# Editing a nanobody against RADIALIS-like 4

The starting design is a 114-residue nanobody modelled against the mostly helical surface of Protein RADIALIS-like 4, from flowering plants (Mesangiospermae).

Target sequence: MASSSMSTSSWTAREDKQFEMALAKFDKDTPDRWQKIARAVGGKSTEEVKRHYELLLRDVNDIESGRYPQPRYRNTN

Starting nanobody: QVQLVESGGGLVQVGGSLRLSCVVSGSSFRLHFVGWYRQAPGKRREMVADITLRGYTDYAGSVKGRFTISRDNAKKTSYLQMNNVKPEDTGVYYCRLSLLGDYWGQGTQVTVSS

The two are predicted to dock like this:
């Protein structure tokens, strides 16, 4: 038995677009960086955007290192 | 080692067009954000345009509608198309790779003349 609760659709295409644009714009490691990014995305907490960033970097680093990547960043929506 | 080489700068008349190129070696180009920045004499370096991994773009207000950033991942190249140039567009233009590392080119001069 499979249920709809096993879906990984937690980020929409619009949210991912806003995330990437905000990440490129707010590129300095200031205390308010993640608050600015979360505000730009809308509907995500600072913790959620930090986690999304960690998944992105993990995927990028896996690809650069030649590992067999599991696309964690792209699994949302 | 990562190297970024800008080209296509030069003299251009007001209202004219110019296309800058940034060719990258030593990296998996597609895994970086790309930015174009400029610096006029006596001024701070400022963002002009950037483009993300998925190709989403953003622009400084002063160049919106006139400049277009693009990337060709197969050629490891970013382009900045500059249309309807103005005297305030004069400066040294730098490309930048970010997200994984932070790398800058040496710059190419753009001079807008009347």
């Amino acid at each position: 038995m499979a249920s709809s609760s096993m879906s990984t659709s937690s980020w929409t295409a619009r949210e991912d677009k806003q995330f990437e644009m905000a990440l490129a714009k707010f590129d300095k490691d200031t205390p308010d960086r993640w608050q600015k990014i979360a505000r730009a995305v809308g509907g995500k907490s600072t913790e959620e955007v930090k986690r999304h960033y960690e998944l992105l970097l993990r995927d990028v680093n896996d690809i650069e290192s030649g590992r067999y990547p599991q696309p964690r960043y792209r699994n949302t929506n | 080692q990562v190297q970024l080489v800008e080209s296509g700068g030069g003299l251009v008349q007001v209202g004219g067009s110019l296309r800058l190129s940034c060719v990258v070696s030593g990296s998996s180009f597609r895994l970086h954000f790309v930015g174009w920045y400029r610096q006029a004499p006596g001024k701070r370096r400022e963002m002009v345009a950037d483009i993300t991994l998925r190709g989403y773009t953003d622009y400084a207000g002063s160049v919106k509608g006139r400049f277009t950033i693009s990337r060709d991942n197969a050629k490891k190249t970013s382009y900045l198309q500059m249309n309807n140039v103005k005297p305030e567009d004069t400066g040294v233009y730098y490309c930048r790779l970010s997200l994984l590392g932070d790398y800058w080119g040496q710059g190419t001069q753009v001079t807008v003349s009347s």

All structures and binding effects here are computed, not measured. Numbering runs sequentially along each chain, with no antibody scheme, and residues are the nanobody's unless marked as the target's.

In CDR1, S28 hydrogen-bonds to target E64, L31 lies against target V60, I63 and E64, and F33 covers target L23 and A24. In CDR2, T52, L53, R54 and Y56 gather around target E20. In CDR3, R96 pairs with target D27, while L99 and L100 rest along the target helix from L56 to E64.

Each mutant is compared with the parent sequence, the best design so far.

## D58N

Would the D58N mutant be a stronger or a weaker candidate for binding?

Prediction: Much stronger, it seems. In CDR2, D58 only grazes target K25, whereas N58 hydrogen-bonds to the backbone of target M21. An amide can donate a hydrogen bond where a carboxylate cannot, which may explain the gain. D58N joins the parent sequence.

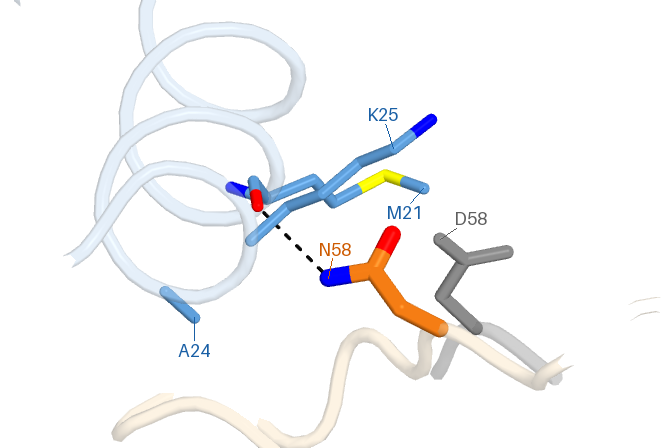
D58N, with the old side chain gray, the new one orange, and target M21, A24 and K25 blue. The close-ups each come from a single predicted structure, whose polar contacts are dashed; the text follows the consensus of the predictions, so the two can differ.

## T52I

Is binding preserved in the T52I mutant?

Prediction: No, it is greatly reduced. Isoleucine touches target E20 and M21 but lacks threonine's hydrogen bond to target E20. R54 also loses its backbone hydrogen bond there, although it gains a salt bridge to target D16. Isoleucine may disturb how CDR2 sits. T52 stays.

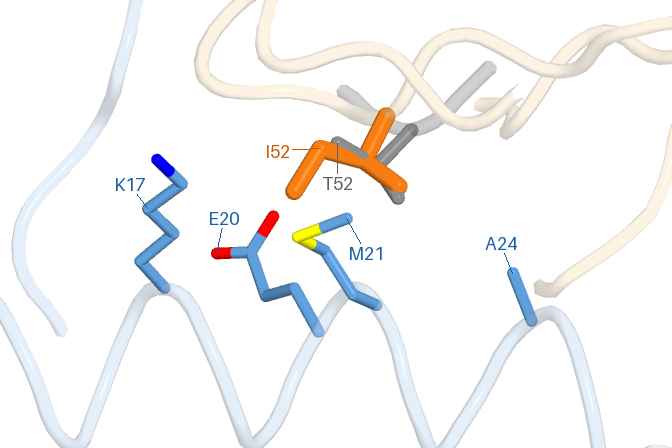
T52I beside target E20 and M21.

## F33V and L100Q

How does predicted affinity change with F33V and L100Q?

Prediction: It falls sharply. The smaller V33 keeps target A24 but loses target L23. Q100 leaves target V60 and E64 to hydrogen-bond with target Y53. The nanobody shifts, and S28 and L31 release target E64. Poorer nonpolar packing at either edited position could be responsible. Neither edit is kept.

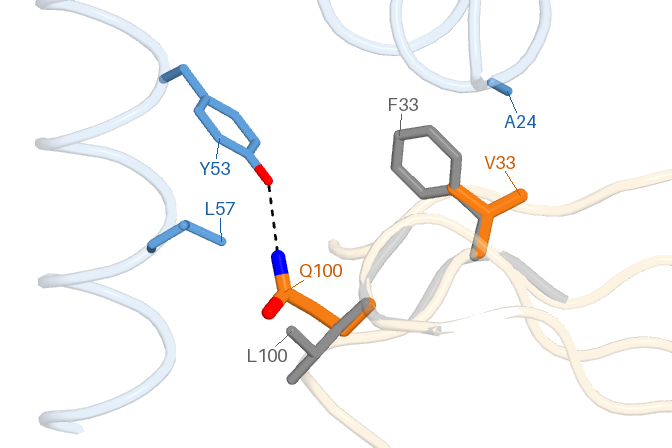
F33V and L100Q near target A24, Y53 and L57, with the old binder overlaid on the new pose.

## R54I

Does binding get worse or better with R54I?

Prediction: Far worse, most likely. R54 makes a salt bridge and a backbone hydrogen bond with target E20 and bonds to the backbone of target N75, despite lying near positively charged target R74. The mutant cannot be placed reliably, perhaps because isoleucine lacks arginine's charge and reach. R54 remains.

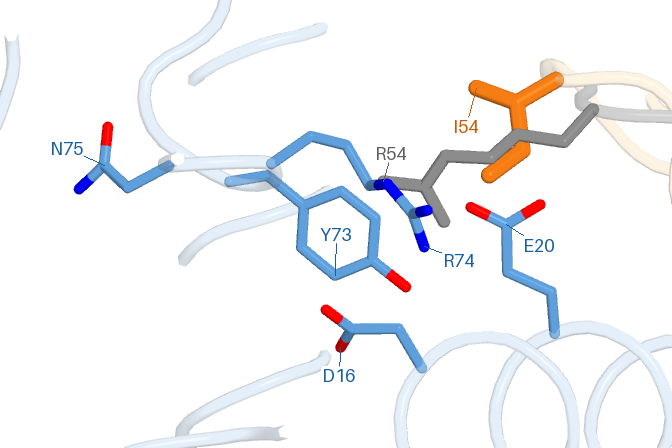
R54I with target E20, R74 and N75.

## F33L and S98G

Is the pairing of F33L and S98G beneficial, detrimental or neutral?

Prediction: Strongly detrimental. F33 covers target L23 and A24, while S98 in CDR3 has no consistent partner. No dependable binding arrangement emerges for the mutant. Losing the aromatic ring or loosening the loop with glycine could each contribute. Both edits are dropped.

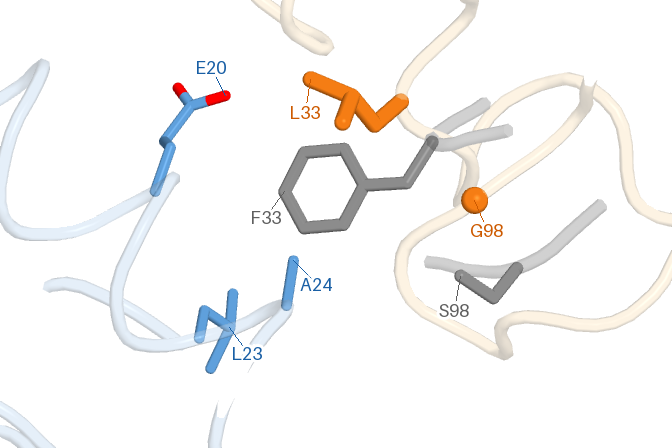
F33L and S98G with target E20, L23 and A24.

## D50I

Can the D50I mutant out-bind the parent sequence?

Prediction: No, it falls short. D50 in CDR2 only brushes target A24 and K25. Isoleucine settles against target A24, but N58 loses its hydrogen bond to target M21, apparently a poor exchange. D50 stays.

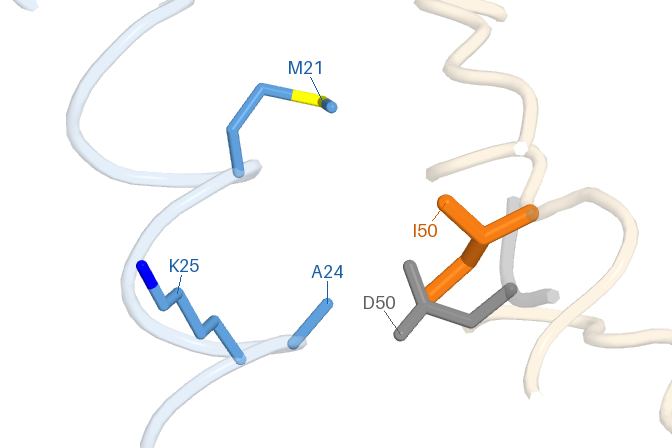
D50I near target M21, A24 and K25.

## R96H and L99M

Would R96H with L99M make a stronger or a weaker candidate?

Prediction: Much weaker, it seems. R96 forms a salt bridge with target D27, and L99 nestles against target L56 and L57. The mutant's placement is uncertain. Shorter, mostly uncharged histidine probably cannot keep the bridge, though methionine may also fit poorly. Neither edit carries forward.

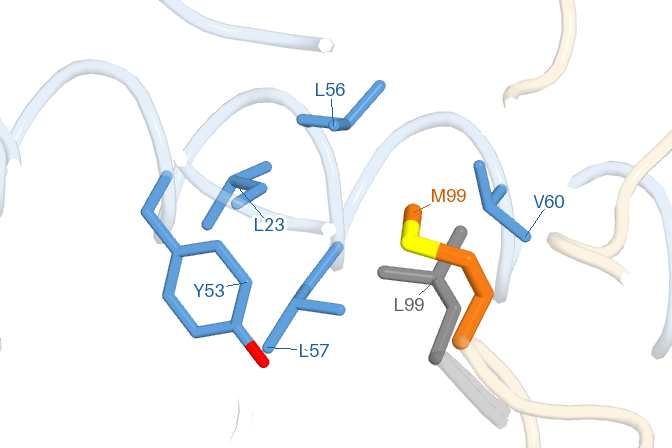
L99M among target L23, L56 and L57.

## H32N

Does the H32N mutant preserve binding?

Prediction: Yes, essentially. Neither histidine nor asparagine holds a lasting target contact at this CDR1 position, which may explain the tolerance. R54 gains contact with target Y73 without evident benefit. The parent sequence keeps H32.

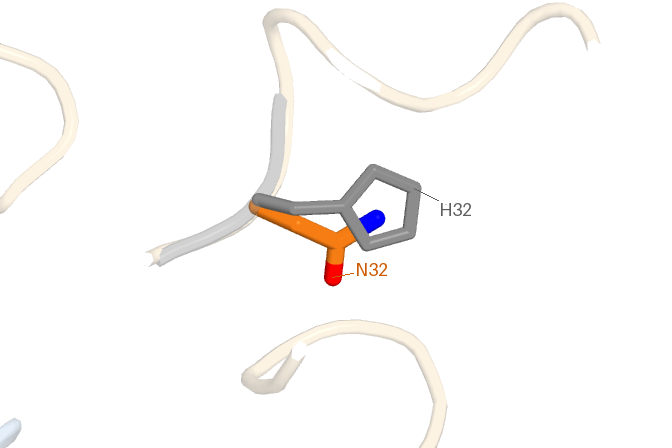
H32N, with no target residue near enough to draw.

## Y56F and R96H

What happens to predicted affinity with Y56F and R96H?

Prediction: It falls steeply. F56 retains tyrosine's packing against target K17, E20 and M21, but H96 loses the salt bridge to target D27. The missing bridge is the likelier cause, although the effect of removing tyrosine's hydroxyl is not isolated. Both edits are discarded.

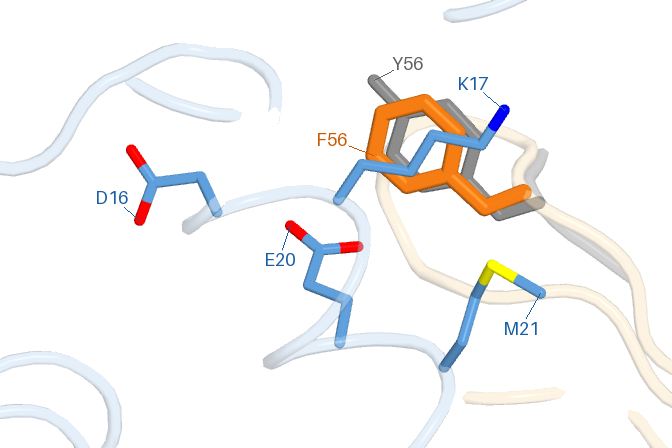
Y56F beside target K17, E20 and M21.

## L53P

Is binding worse or better with L53P?

Prediction: Much worse, most likely. L53 leans on target T76 in the parent sequence, and the mutant finds no convincing fit. Proline restricts the backbone and removes its amide hydrogen, so it may distort CDR2 beside target E20. L53 stays.

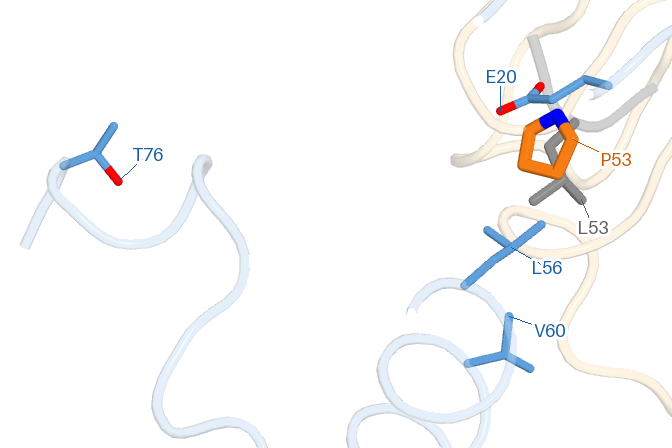
L53P with target E20, L56, V60 and T76.

## S28H

Which label suits S28H: beneficial, detrimental or neutral?

Prediction: Detrimental. Like serine, histidine hydrogen-bonds to target E64, and it adds packing against that residue. These contacts do not explain the decline. S28 remains.

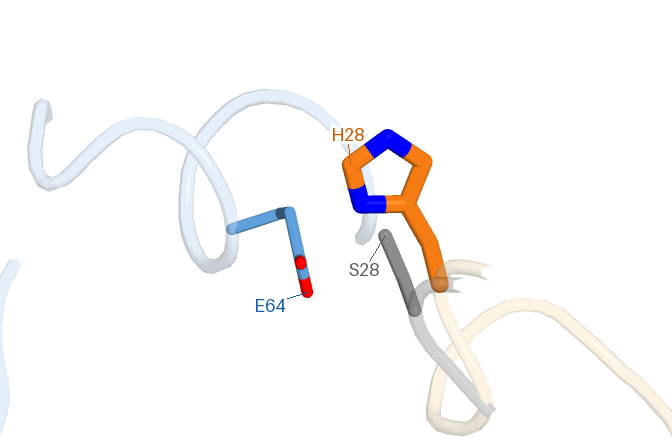
S28H beside target E64, with the old binder overlaid on the new pose.

## N58Q and L100F

Can a mutant with N58Q and L100F out-bind the parent sequence?

Prediction: No, it falls far short. N58 bonds to the backbone of target M21, and L100 rests on target V60 and E64. With both side chains enlarged, no reliable complex is modelled. Either could crowd its site, and neither is kept.

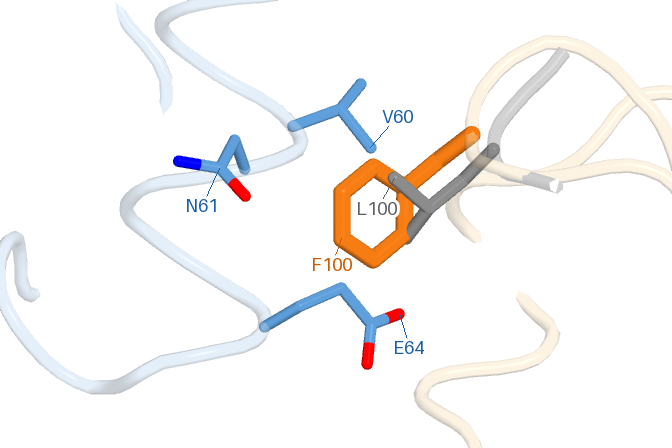
L100F near target V60, N61 and E64.

## S28D and F33Y

Would S28D with F33Y give a stronger or a weaker candidate?

Prediction: Far weaker, it seems. Aspartate puts a negative charge where serine bonds to acidic target E64, and tyrosine adds a hydroxyl where F33 meets nonpolar target L23 and A24. Either could be unfavorable, but the mutant's orientation is too uncertain to tell. The parent sequence stands.

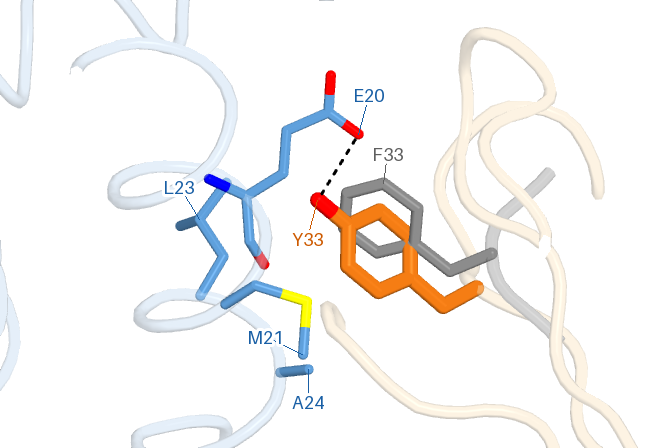
F33Y beside target L23 and A24.

## L31R

Is binding preserved with L31R?

Prediction: Yes, essentially preserved. Arginine keeps leucine's contact with target V60 but not those with target I63 and E64. S28 and L100 also lose their hold on target E64. The contacts leave unexplained why this costs so little. The edit is not adopted.

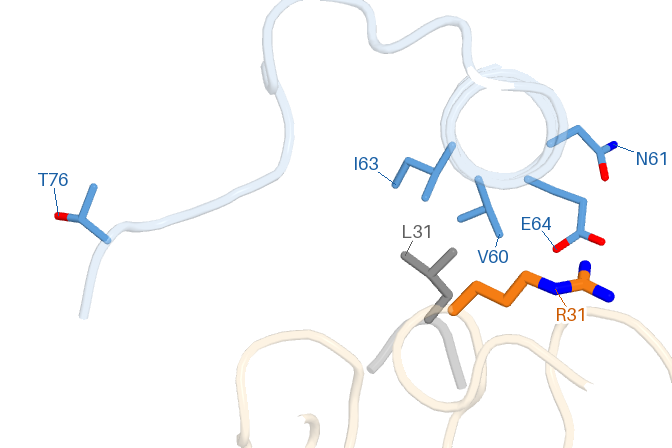
L31R with target V60, I63 and E64.

## R30S and L31S

How does predicted affinity respond to R30S and L31S?

Prediction: It rises. Position 30 only skims the target before and after. S31 still touches target V60 and now hydrogen-bonds to target E64. S28 adds a backbone hydrogen bond to that glutamate, and L100 reaches target N61. Smaller side chains may let CDR1 settle better, though neither edit can be credited alone. Both join the parent sequence.

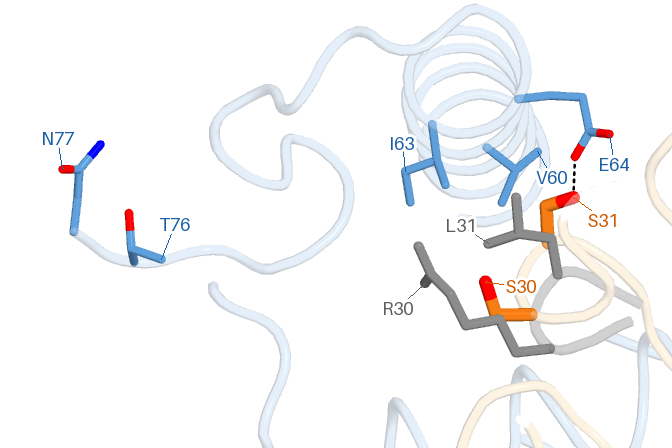
R30S and L31S near target V60, I63 and E64.

## R96Y

Is R96Y beneficial, detrimental or neutral?

Prediction: Strongly detrimental. Tyrosine cannot replace arginine's salt bridge with target D27, and the mutant has no well-defined placement. This single edit supports the inference that a long, positive side chain matters here. R96 stays.

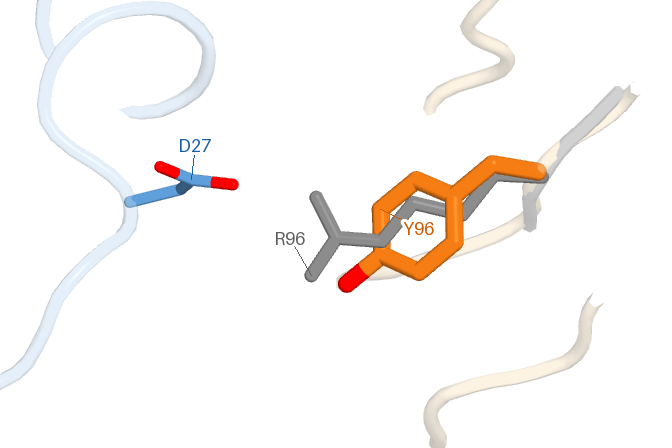
R96Y beside target D27, with the mutant overlaid on the earlier design's pose.

## L99K

Can the L99K mutant out-bind the parent sequence?

Prediction: No, it falls well short. Leucine sits against target L56 and L57, whereas lysine merely grazes target D27, Y53 and L57. The nanobody moves, and S28 and S31 lose their hydrogen bonds to target E64 as S30 gains one. A charge probably suits this hydrophobic patch poorly. L99 remains.

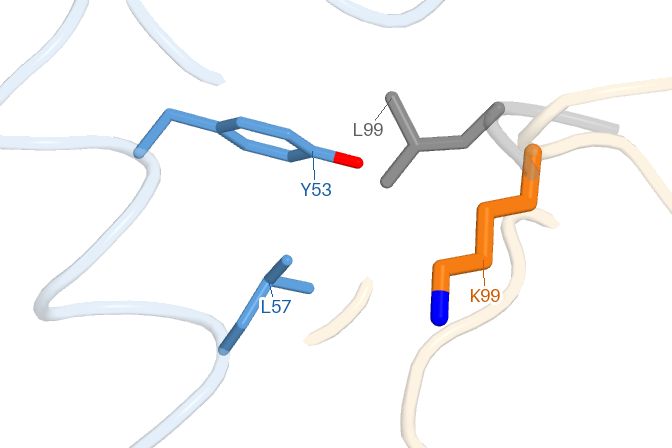
L99K near target Y53 and L57, with the old binder overlaid on the new pose.

## S31I and T52Y

Would S31I with T52Y make a stronger or a weaker candidate?

Prediction: Neither; it seems equivalent. I31 only brushes target V60 and N61, while Y52 lies against target E20 and M21. Both positions lose their hydrogen bonds. As the nanobody shifts, S30 replaces S28 in bonding to target E64, F33 meets target E20, and R54 meets target L56. These contacts may compensate, suggesting that T52's hydrogen bond is not always essential. Neither edit is kept.

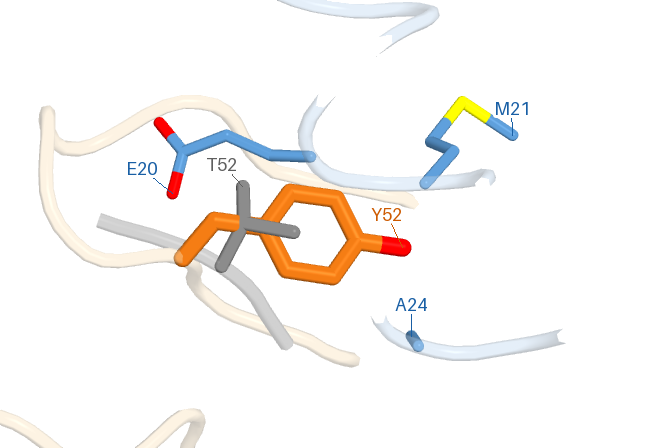
T52Y beside target E20, M21 and A24.

## The final design

The best design carries R30S, L31S and D58N. It is predicted to bind far better than the start, with moderate confidence in the modelled interface.

Final sequence: QVQLVESGGGLVQVGGSLRLSCVVSGSSFSSHFVGWYRQAPGKRREMVADITLRGYTNYAGSVKGRFTISRDNAKKTSYLQMNNVKPEDTGVYYCRLSLLGDYWGQGTQVTVSS

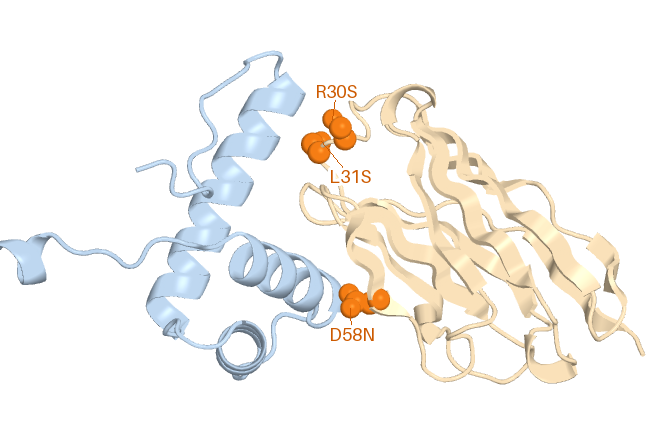
The final complex, with the target pale blue, the nanobody pale orange and the changed side chains as orange spheres.

## What this target wants

The predictions favor polar partners for the target's acidic residues: R54 and T52 for target E20, R96 for target D27, and small hydrogen-bonding S28 and S31 for target E64. They also favor asparagine at 58, bonded to the backbone of target M21. Serines at 30 and 31 help as a pair, although positions 31 and 32 tolerate some variety.

The modelled nonpolar contacts come from aromatic F33 over target L23 and A24, Y56 against target M21, and L99 and L100 along target L56, L57 and V60. Evidence for positions 33, 56 and 100 comes only from contacts and paired edits.

The predictions argue against replacing either salt-bridging arginine, and against lysine at 99, proline at 53, histidine at 28, or isoleucine at 50 or 52.